The binder covered a patch of strands and surrounding loops on a DUF4843 domain-containing protein from Algoriphagus, a surface mixing acidic and small polar side chains with valines and phenylalanines. Both the structures and the verdicts on whether a change strengthened, weakened or maintained binding came from computation, not measurement.

Target: MKSLKYVVILVALAFSSCIEQELAYETFDGSVVEFDATVLNSPSPGKVFPLLTRVPNYGFPVTSSNPVISESSGTVRFRVNFVSAHRTSDVTINYSVVSGETTAVEGVHYSTPGTLVIPANSSYGELEVQTLPNDTDATPVTLVLQLEGNGSDVLPSENFKQLGISISQN

Starting binder: MKKLKEGEYQKFYDEELKSYLIFYFENGEYYYYQETENSVSEIIKISGKEAYRYLQGLRKQFPDQQ

This is the structural model for those sequences.
């Protein structure tokens, strides 16, 4: 019995706890946010996040025909999916910079608000990054962003919450 | 929440995304990927907890696609 095998494994560790975890999952009434699949096919060997070097065209593969993300690109928008029943009001999603993976400097290479909005009755919102021209660098810098959710019932995806963005210089 | 059975798929079409969000259960593991007219994402193994979170919300949003 295959479903019992999962319960048996959990029961070997904590009998009551296994049952309570199952019930807690069944009562979850929250939402998940994720970066869109369009950018997830931009591999970054050895990293848990994709690394995007070009402006995405959502629903299509990112190829060498897409414009390079550069210091002169201006505003670049990245789709964030709201994977749940639509809400009747706007949902504000927080995101942060992953400092250990980021070489870009805010105010030098980019600016970004730190929040995005999923509009009411919508399946996605847009995360905006403003690239900034500078005289300090000749090689690409990296900005890695992580979705944080809304601090309550909107959670980041376990697997699709991080996006690396390469900003070419000069 | 209704769990997927061995070898079962469930997929949802989201018109705003122009994408299928696709789940399947095989050999005791949940898998997730997305598909558009022009692309298919990598298939990723997800935890049972994450599968539950996704499926619960998508079933509420798209009740006619179950």
């Amino acid at each position: 019995m295959k479903s019992l095998k999962y319960v048996v494994i959990l029961v070997a560790l904590a009998f009551s706890s296994c049952i309570e975890q199952e019930l807690a999952y069944e009562t979850f009434d929250g939402s998940v946010v994720e970066f869109d699949a369009t950018v997830l096919n931009s591999p970054s060997p050895g990293k848990v996040f994709p690394l995007l070097t070009r402006v995405p065209n959502y629903g299509f593969p990112v190829t060498s025909s897409n414009p390079v993300i550069s210091e002169s690109s201006g505003t670049v928008r990245f789709r964030v999916n709201f994977v749940s029943a639509h809400r009747t009001s706007d949902v504000t999603i927080n995101y942060s910079v992953v400092s250990g993976e980021t070489t870009a400097v805010e105010g030098v290479h980019y600016s970004t608000p730190g929040t995005l909005v999923i509009p009411a009755n919508s399946s996605y919102g847009e995360l905006e990054v403003q690239t900034l021209p500078n005289d300090t660098d000749a090689t690409p810098v990296t900005l890695v962003l992580q979705l944080e959710g809304n601090g309550s019932d909107v959670l980041p995806s376990e697997n699709f919450k991080q996006l690396g963005i390469s900003i070419s210089q000069n | 929440m209704k769990k997927l059975k061995e070898g079962e798929y469930q997929k949802f079409y989201d018109e705003e995304l122009k994408s299928y969000l696709i789940f399947y259960f095989e050999n005791g593991e949940y898998y997730y990927y997305q598909e558009t007219e022009n692309s298919v994402s990598e298939i990723i193994k997800i935890s049972g907890k994450e599968a539950y979170r996704y499926l619960q919300g998508l079933r509420k949003q798209f009740p006619d696609q179950q």

The first step changed binder S to V at position 39, a loop site against target P61, and Y to K at position 52, where the helix tyrosine bonded to the backbone of target Y25 through T27. The modelled interface improved, and this became the working design. V39 extended its packing to target A37 and F60, while K52 found no stable partner. Added nonpolar contact may have outweighed the lost bonds.

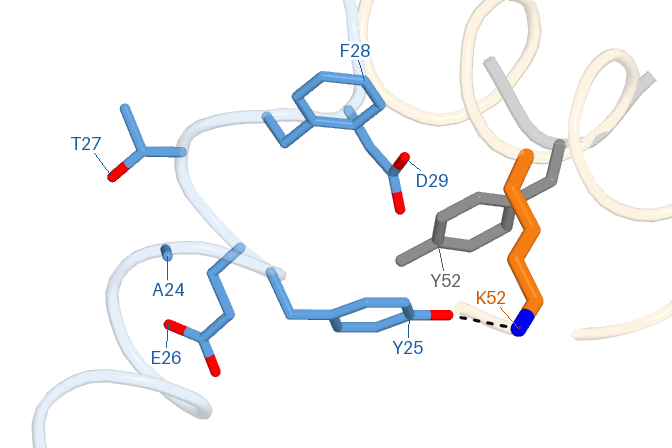
Y to K at position 52 near target Y25 through D29, with the old side chain gray, the new one orange and target residues blue. Dashes in these pictures mark polar contacts in a single prediction; the text follows the consensus of the predictions, so the two can differ.

Next came Y to L at position 32 and K to Y at position 52. The strand tyrosine had bonded to target E34 and packed against F160; the lysine was unpaired. The pair was expected to hurt badly, and no reliable binding arrangement emerged. Since the starting binder accommodated Y52, suspicion fell on losing Y32.

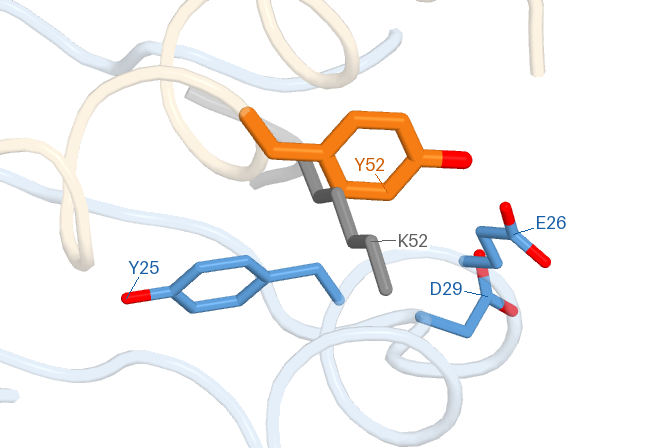
K to Y at position 52 near target Y25, E26 and D29.

Step three changed the helix, E to R at position 50 and R to I at position 53. E50 had bonded to the backbone of target E158 despite their like charges, and R53 had formed a salt bridge with E158. Predicted binding held level. R50 packed against target L155 and E158, and I53 against F28, perhaps offsetting the lost bridge. Neither was kept.

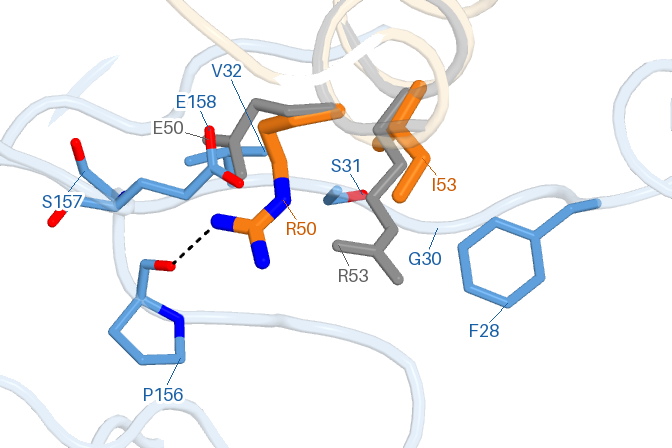
E to R at position 50 and R to I at position 53 near target F28 and E158, with the old binder superimposed on the new pose.

E to Q at position 16 accompanied G to T at position 57. The loop glutamate had bonded to target S123, and the helix glycine to A85, backbone to backbone. The modelled interface deteriorated. Q16 reached the backbone of target N121 and S123, while T57 bonded to G30 instead of A85. A branched side chain may have obstructed the close approach glycine allowed.

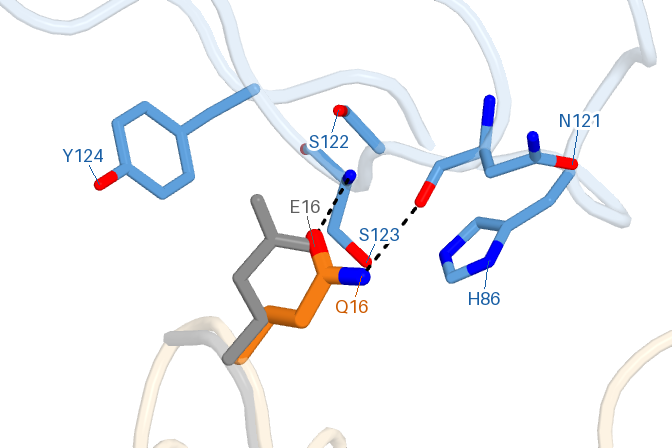
E to Q at position 16 near target N121 through Y124.

Step five made K to M at position 52, still unpaired, and Q to N at position 56, which grazed target D29 and G30. These were expected to hurt. M52 found no partner and N56 gained a bond to the backbone of target F28, so their contacts did not explain the decline.

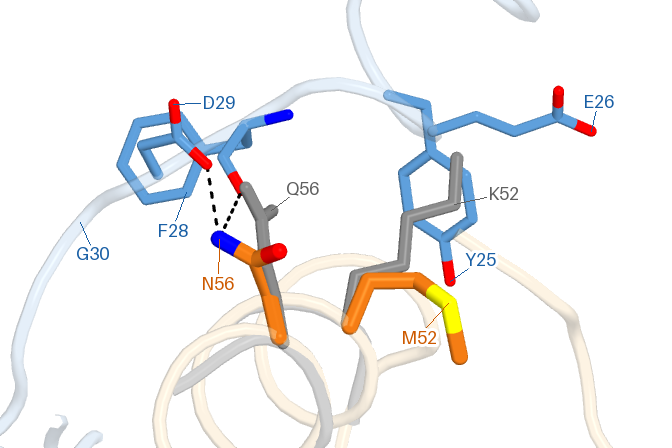
K to M at position 52 and Q to N at position 56 near target F28, D29 and G30.

Y to W at position 32 and R to N at position 53 replaced residues bonded to target E34 and E158, respectively. The modelled interface deteriorated sharply. W32 still met target F160 but lost E34, and N53 only skimmed F28 and V32. Tryptophan lacks tyrosine's hydroxyl and asparagine lacks arginine's reach; either could have mattered.

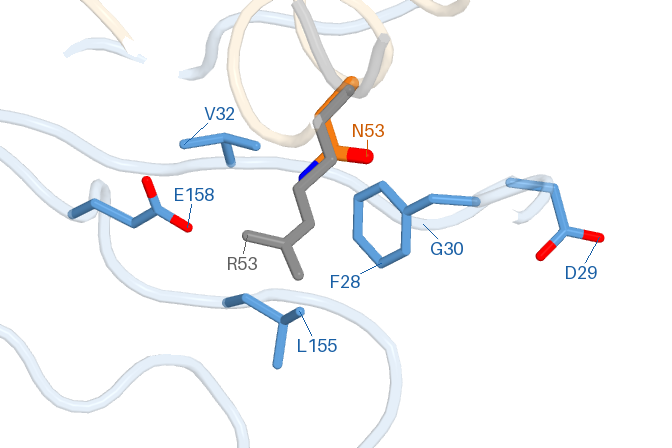
R to N at position 53 near target F28, V32 and E158.

Step seven combined I to R at position 46, a loop site brushing target N159, with E to K at position 50, beside E158. They were expected to hurt greatly. R46 went unpaired. K50 formed a salt bridge with target E158, but the binder shifted and its Y32 lost packing against E34 and F160, probably costing more than the bridge supplied.

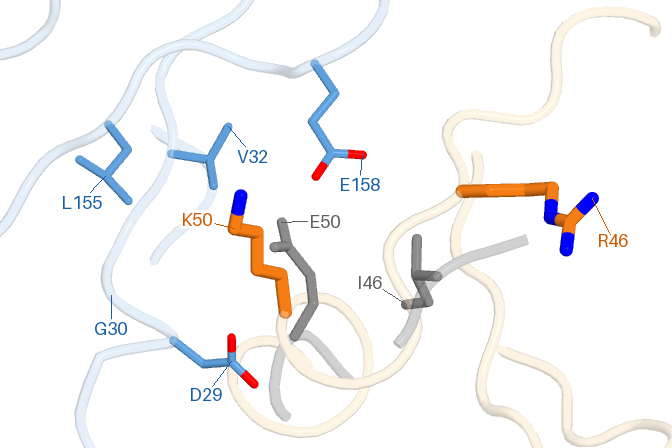
I to R at position 46 and E to K at position 50 near target V32 and E158, with the old binder superimposed on the new pose.

Then came L to F at position 17, a loop residue against target N81, S123 and Y124, and E to S at position 50, the backbone partner of E158. Predicted binding fell steeply, leaving no dependable placement. The ring may have crowded the leucine's site, or serine may have been too short.

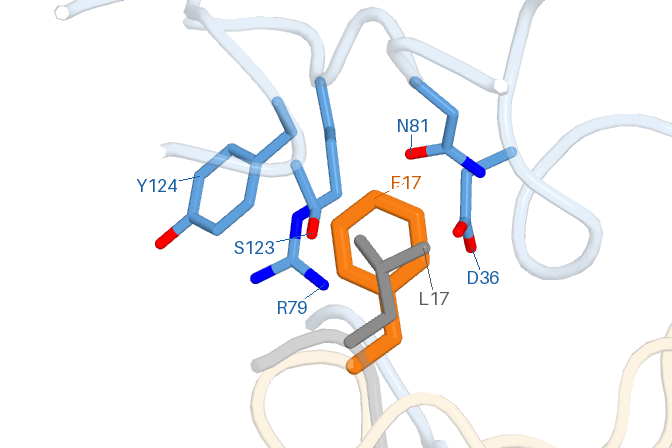
L to F at position 17 near target N81, S123 and Y124, with the variant superimposed on the earlier pose.

Step nine shortened two side chains: I to V at position 44, in a loop against target N159 and F160, and E to D at position 50, against E158. This was expected to help and became the working design. Both kept their partners, while binder Q34, T36 and V39 gained packing against target T38. Smaller side chains may have let the binder settle differently.

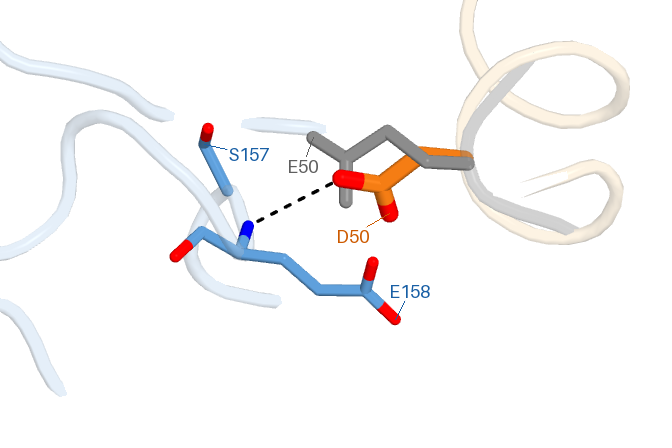
E to D at position 50 near target S157 and E158, with the old binder superimposed on the new pose.

In the second strand, the next step made S to K at position 19, previously unpaired, and L to F at position 21, which grazed target V83. The modelled interface stayed about the same, and neither was retained. K19 formed a salt bridge with target D36 and F21 packed against V83, but binder L17 lost target N81, suggesting a trade.

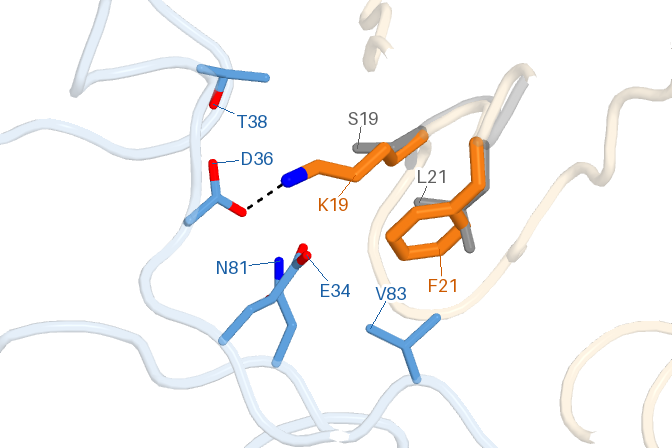
S to K at position 19 and L to F at position 21 near target D36 and V83.

S to K at the unpaired position 19 returned with E to P at position 42, a loop site skimming target S42 and P43. Little change in binding was expected, and the working design stood. P42 met target L40 and N41. The D36 bridge reappeared, but so did the loss at N81, again perhaps cancelling it.

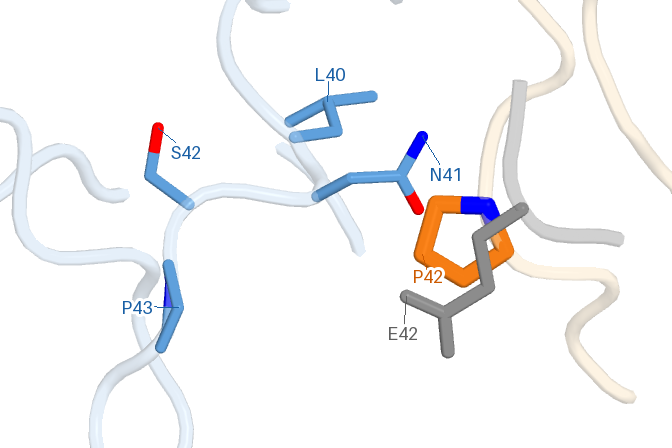
E to P at position 42 near target L40 through P43.

Step twelve made D to E at position 14, a strand residue bonded to target S123, and Y to F at position 54, which packed against V32 and V83 and bonded to E34 and S157. The modelled interface deteriorated severely, and the binder could not be placed reliably. Removing the tyrosine hydroxyl was a plausible cause, as was lengthening the acid.

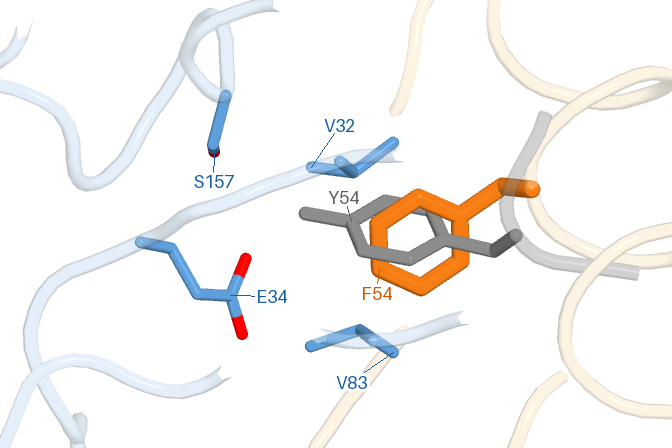
Y to F at position 54 near target V32, E34, V83 and S157, with the variant superimposed on the earlier pose.

I to L at position 46, lightly touching target N159, came with K to Y at position 60, a helix site against A85. The changes were expected to hurt. Both kept the same partners, leaving the cause unclear, although packing against target R79 and T38 was lost elsewhere.

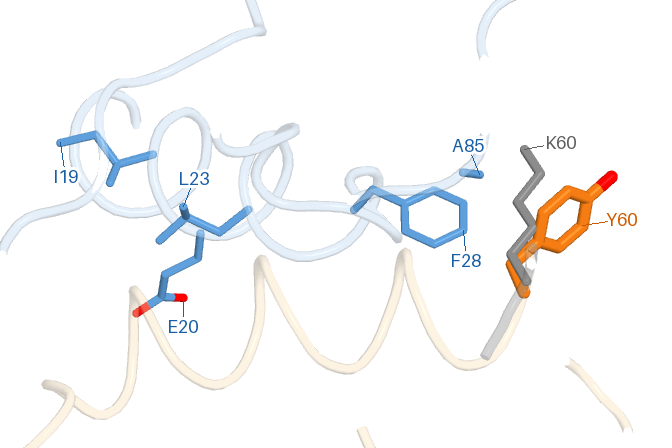
K to Y at position 60 near target F28 and A85.

Step fourteen replaced the acids bonded to target S123 and E158, with D to T at position 14 and D to K at position 50. The modelled interface deteriorated markedly. T14 had no lasting contact and K50 merely brushed target L155, P156 and E158. Losing both hydrogen-bond acceptors probably contributed.

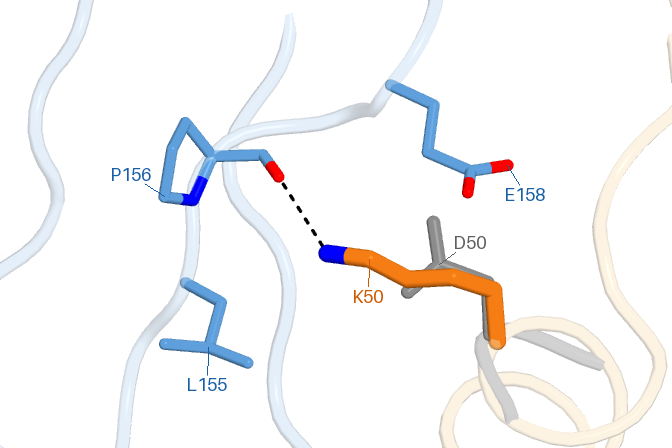
D to K at position 50 near target L155, P156 and E158, with the old binder superimposed on the new pose.

T to D at position 36, a loop residue against target T38 and G59, was paired with D to E at position 50, beside E158. Predicted binding barely moved, so the working design remained. Binder D36 only grazed G59, while E50 kept the backbone bond and added packing against target S157. Either acid seemed workable at position 50.

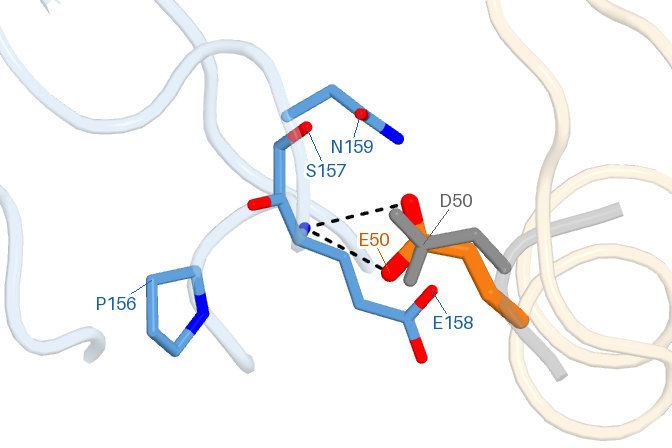
D to E at position 50 near target S157 and E158.

Step sixteen made E to L at position 16, bonded to target S123, and L to S at position 17, packed against R79, N81, S123 and Y124. A large loss of binding was expected, and no trustworthy arrangement was found. This loop probably needed its polar and nonpolar side chains in their original order.

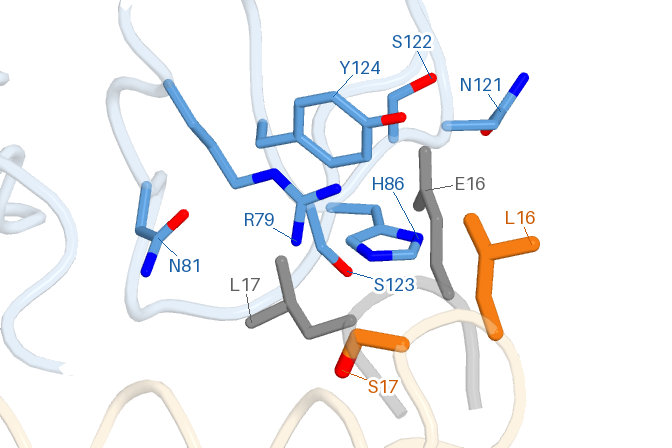
E to L at position 16 and L to S at position 17 near target R79, N81, S123 and Y124, with the variant superimposed on the earlier pose.

E to D at position 42, barely reaching target S42 and P43, accompanied L to Y at position 58, a helix site against V83. The modelled interface deteriorated. D42 bonded to target N41 and S42, and Y58 still met V83, but binder Y32 lost target E34. The larger ring may have disturbed that neighbouring contact.

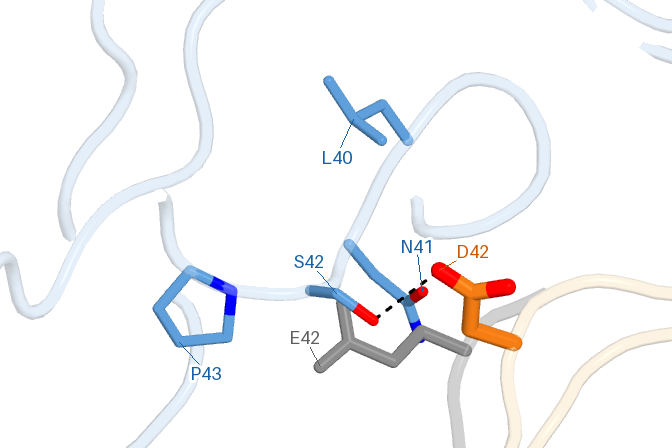
E to D at position 42 near target N41 and S42.

Step eighteen made D to E at position 14, bonded to target S123, and L to Y at position 17, against R79, N81, S123 and Y124. The pair was expected to hurt severely and gave no credible placement. Both added bulk near S123, where space may have been limited.

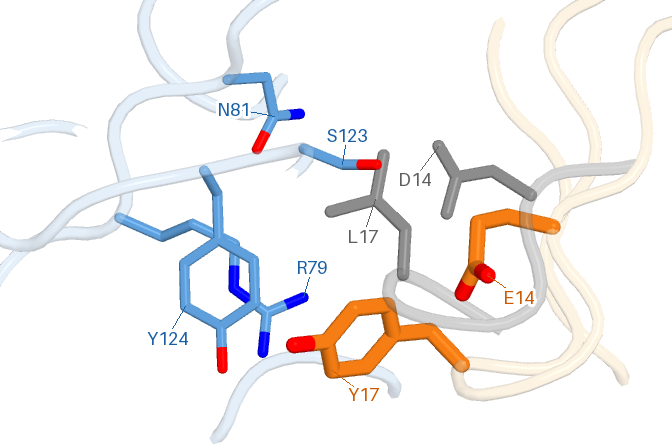
D to E at position 14 and L to Y at position 17 near target S123 and Y124, with the variant superimposed on the earlier pose.

The best design was that of step nine, carrying V39, V44, D50 and K52. It was predicted to bind far better than the start, with a confidently modelled interface. In its final model, binder K52 formed a salt bridge with target D29, a contact not steady earlier.

Final binder: MKKLKEGEYQKFYDEELKSYLIFYFENGEYYYYQETENVVSEIVKISGKDAKRYLQGLRKQFPDQQ

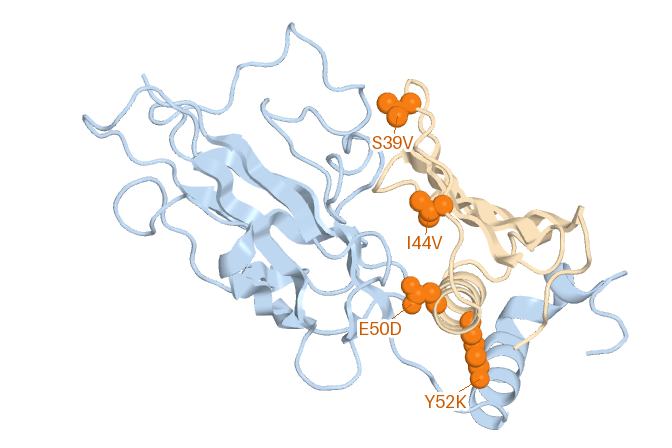
The final complex, with the target pale blue, the binder pale orange and side chains that differ from the start as orange spheres.

The predictions favored binder tyrosines at positions 32 and 54, combining ring packing with hydrogen bonds to target E34. Near target S123 and Y124 they favored acidic D14 and E16 beside a medium-sized nonpolar L17. Along the helix they favored an acid at position 50 accepting a backbone bond from target E158, a long R53, and G57 and L58 against target A85 and V83. Binder valines at positions 39 and 44 suited target F60 and F160, respectively.

The predictions disfavored variants with rings or serine at position 17, replacements for either tyrosine, or lysine at position 50, although arginine there was tolerated alongside I53. New salt bridges brought no expected gain when established packing was lost. Because every step paired changes, these preferences for individual positions remained inferences.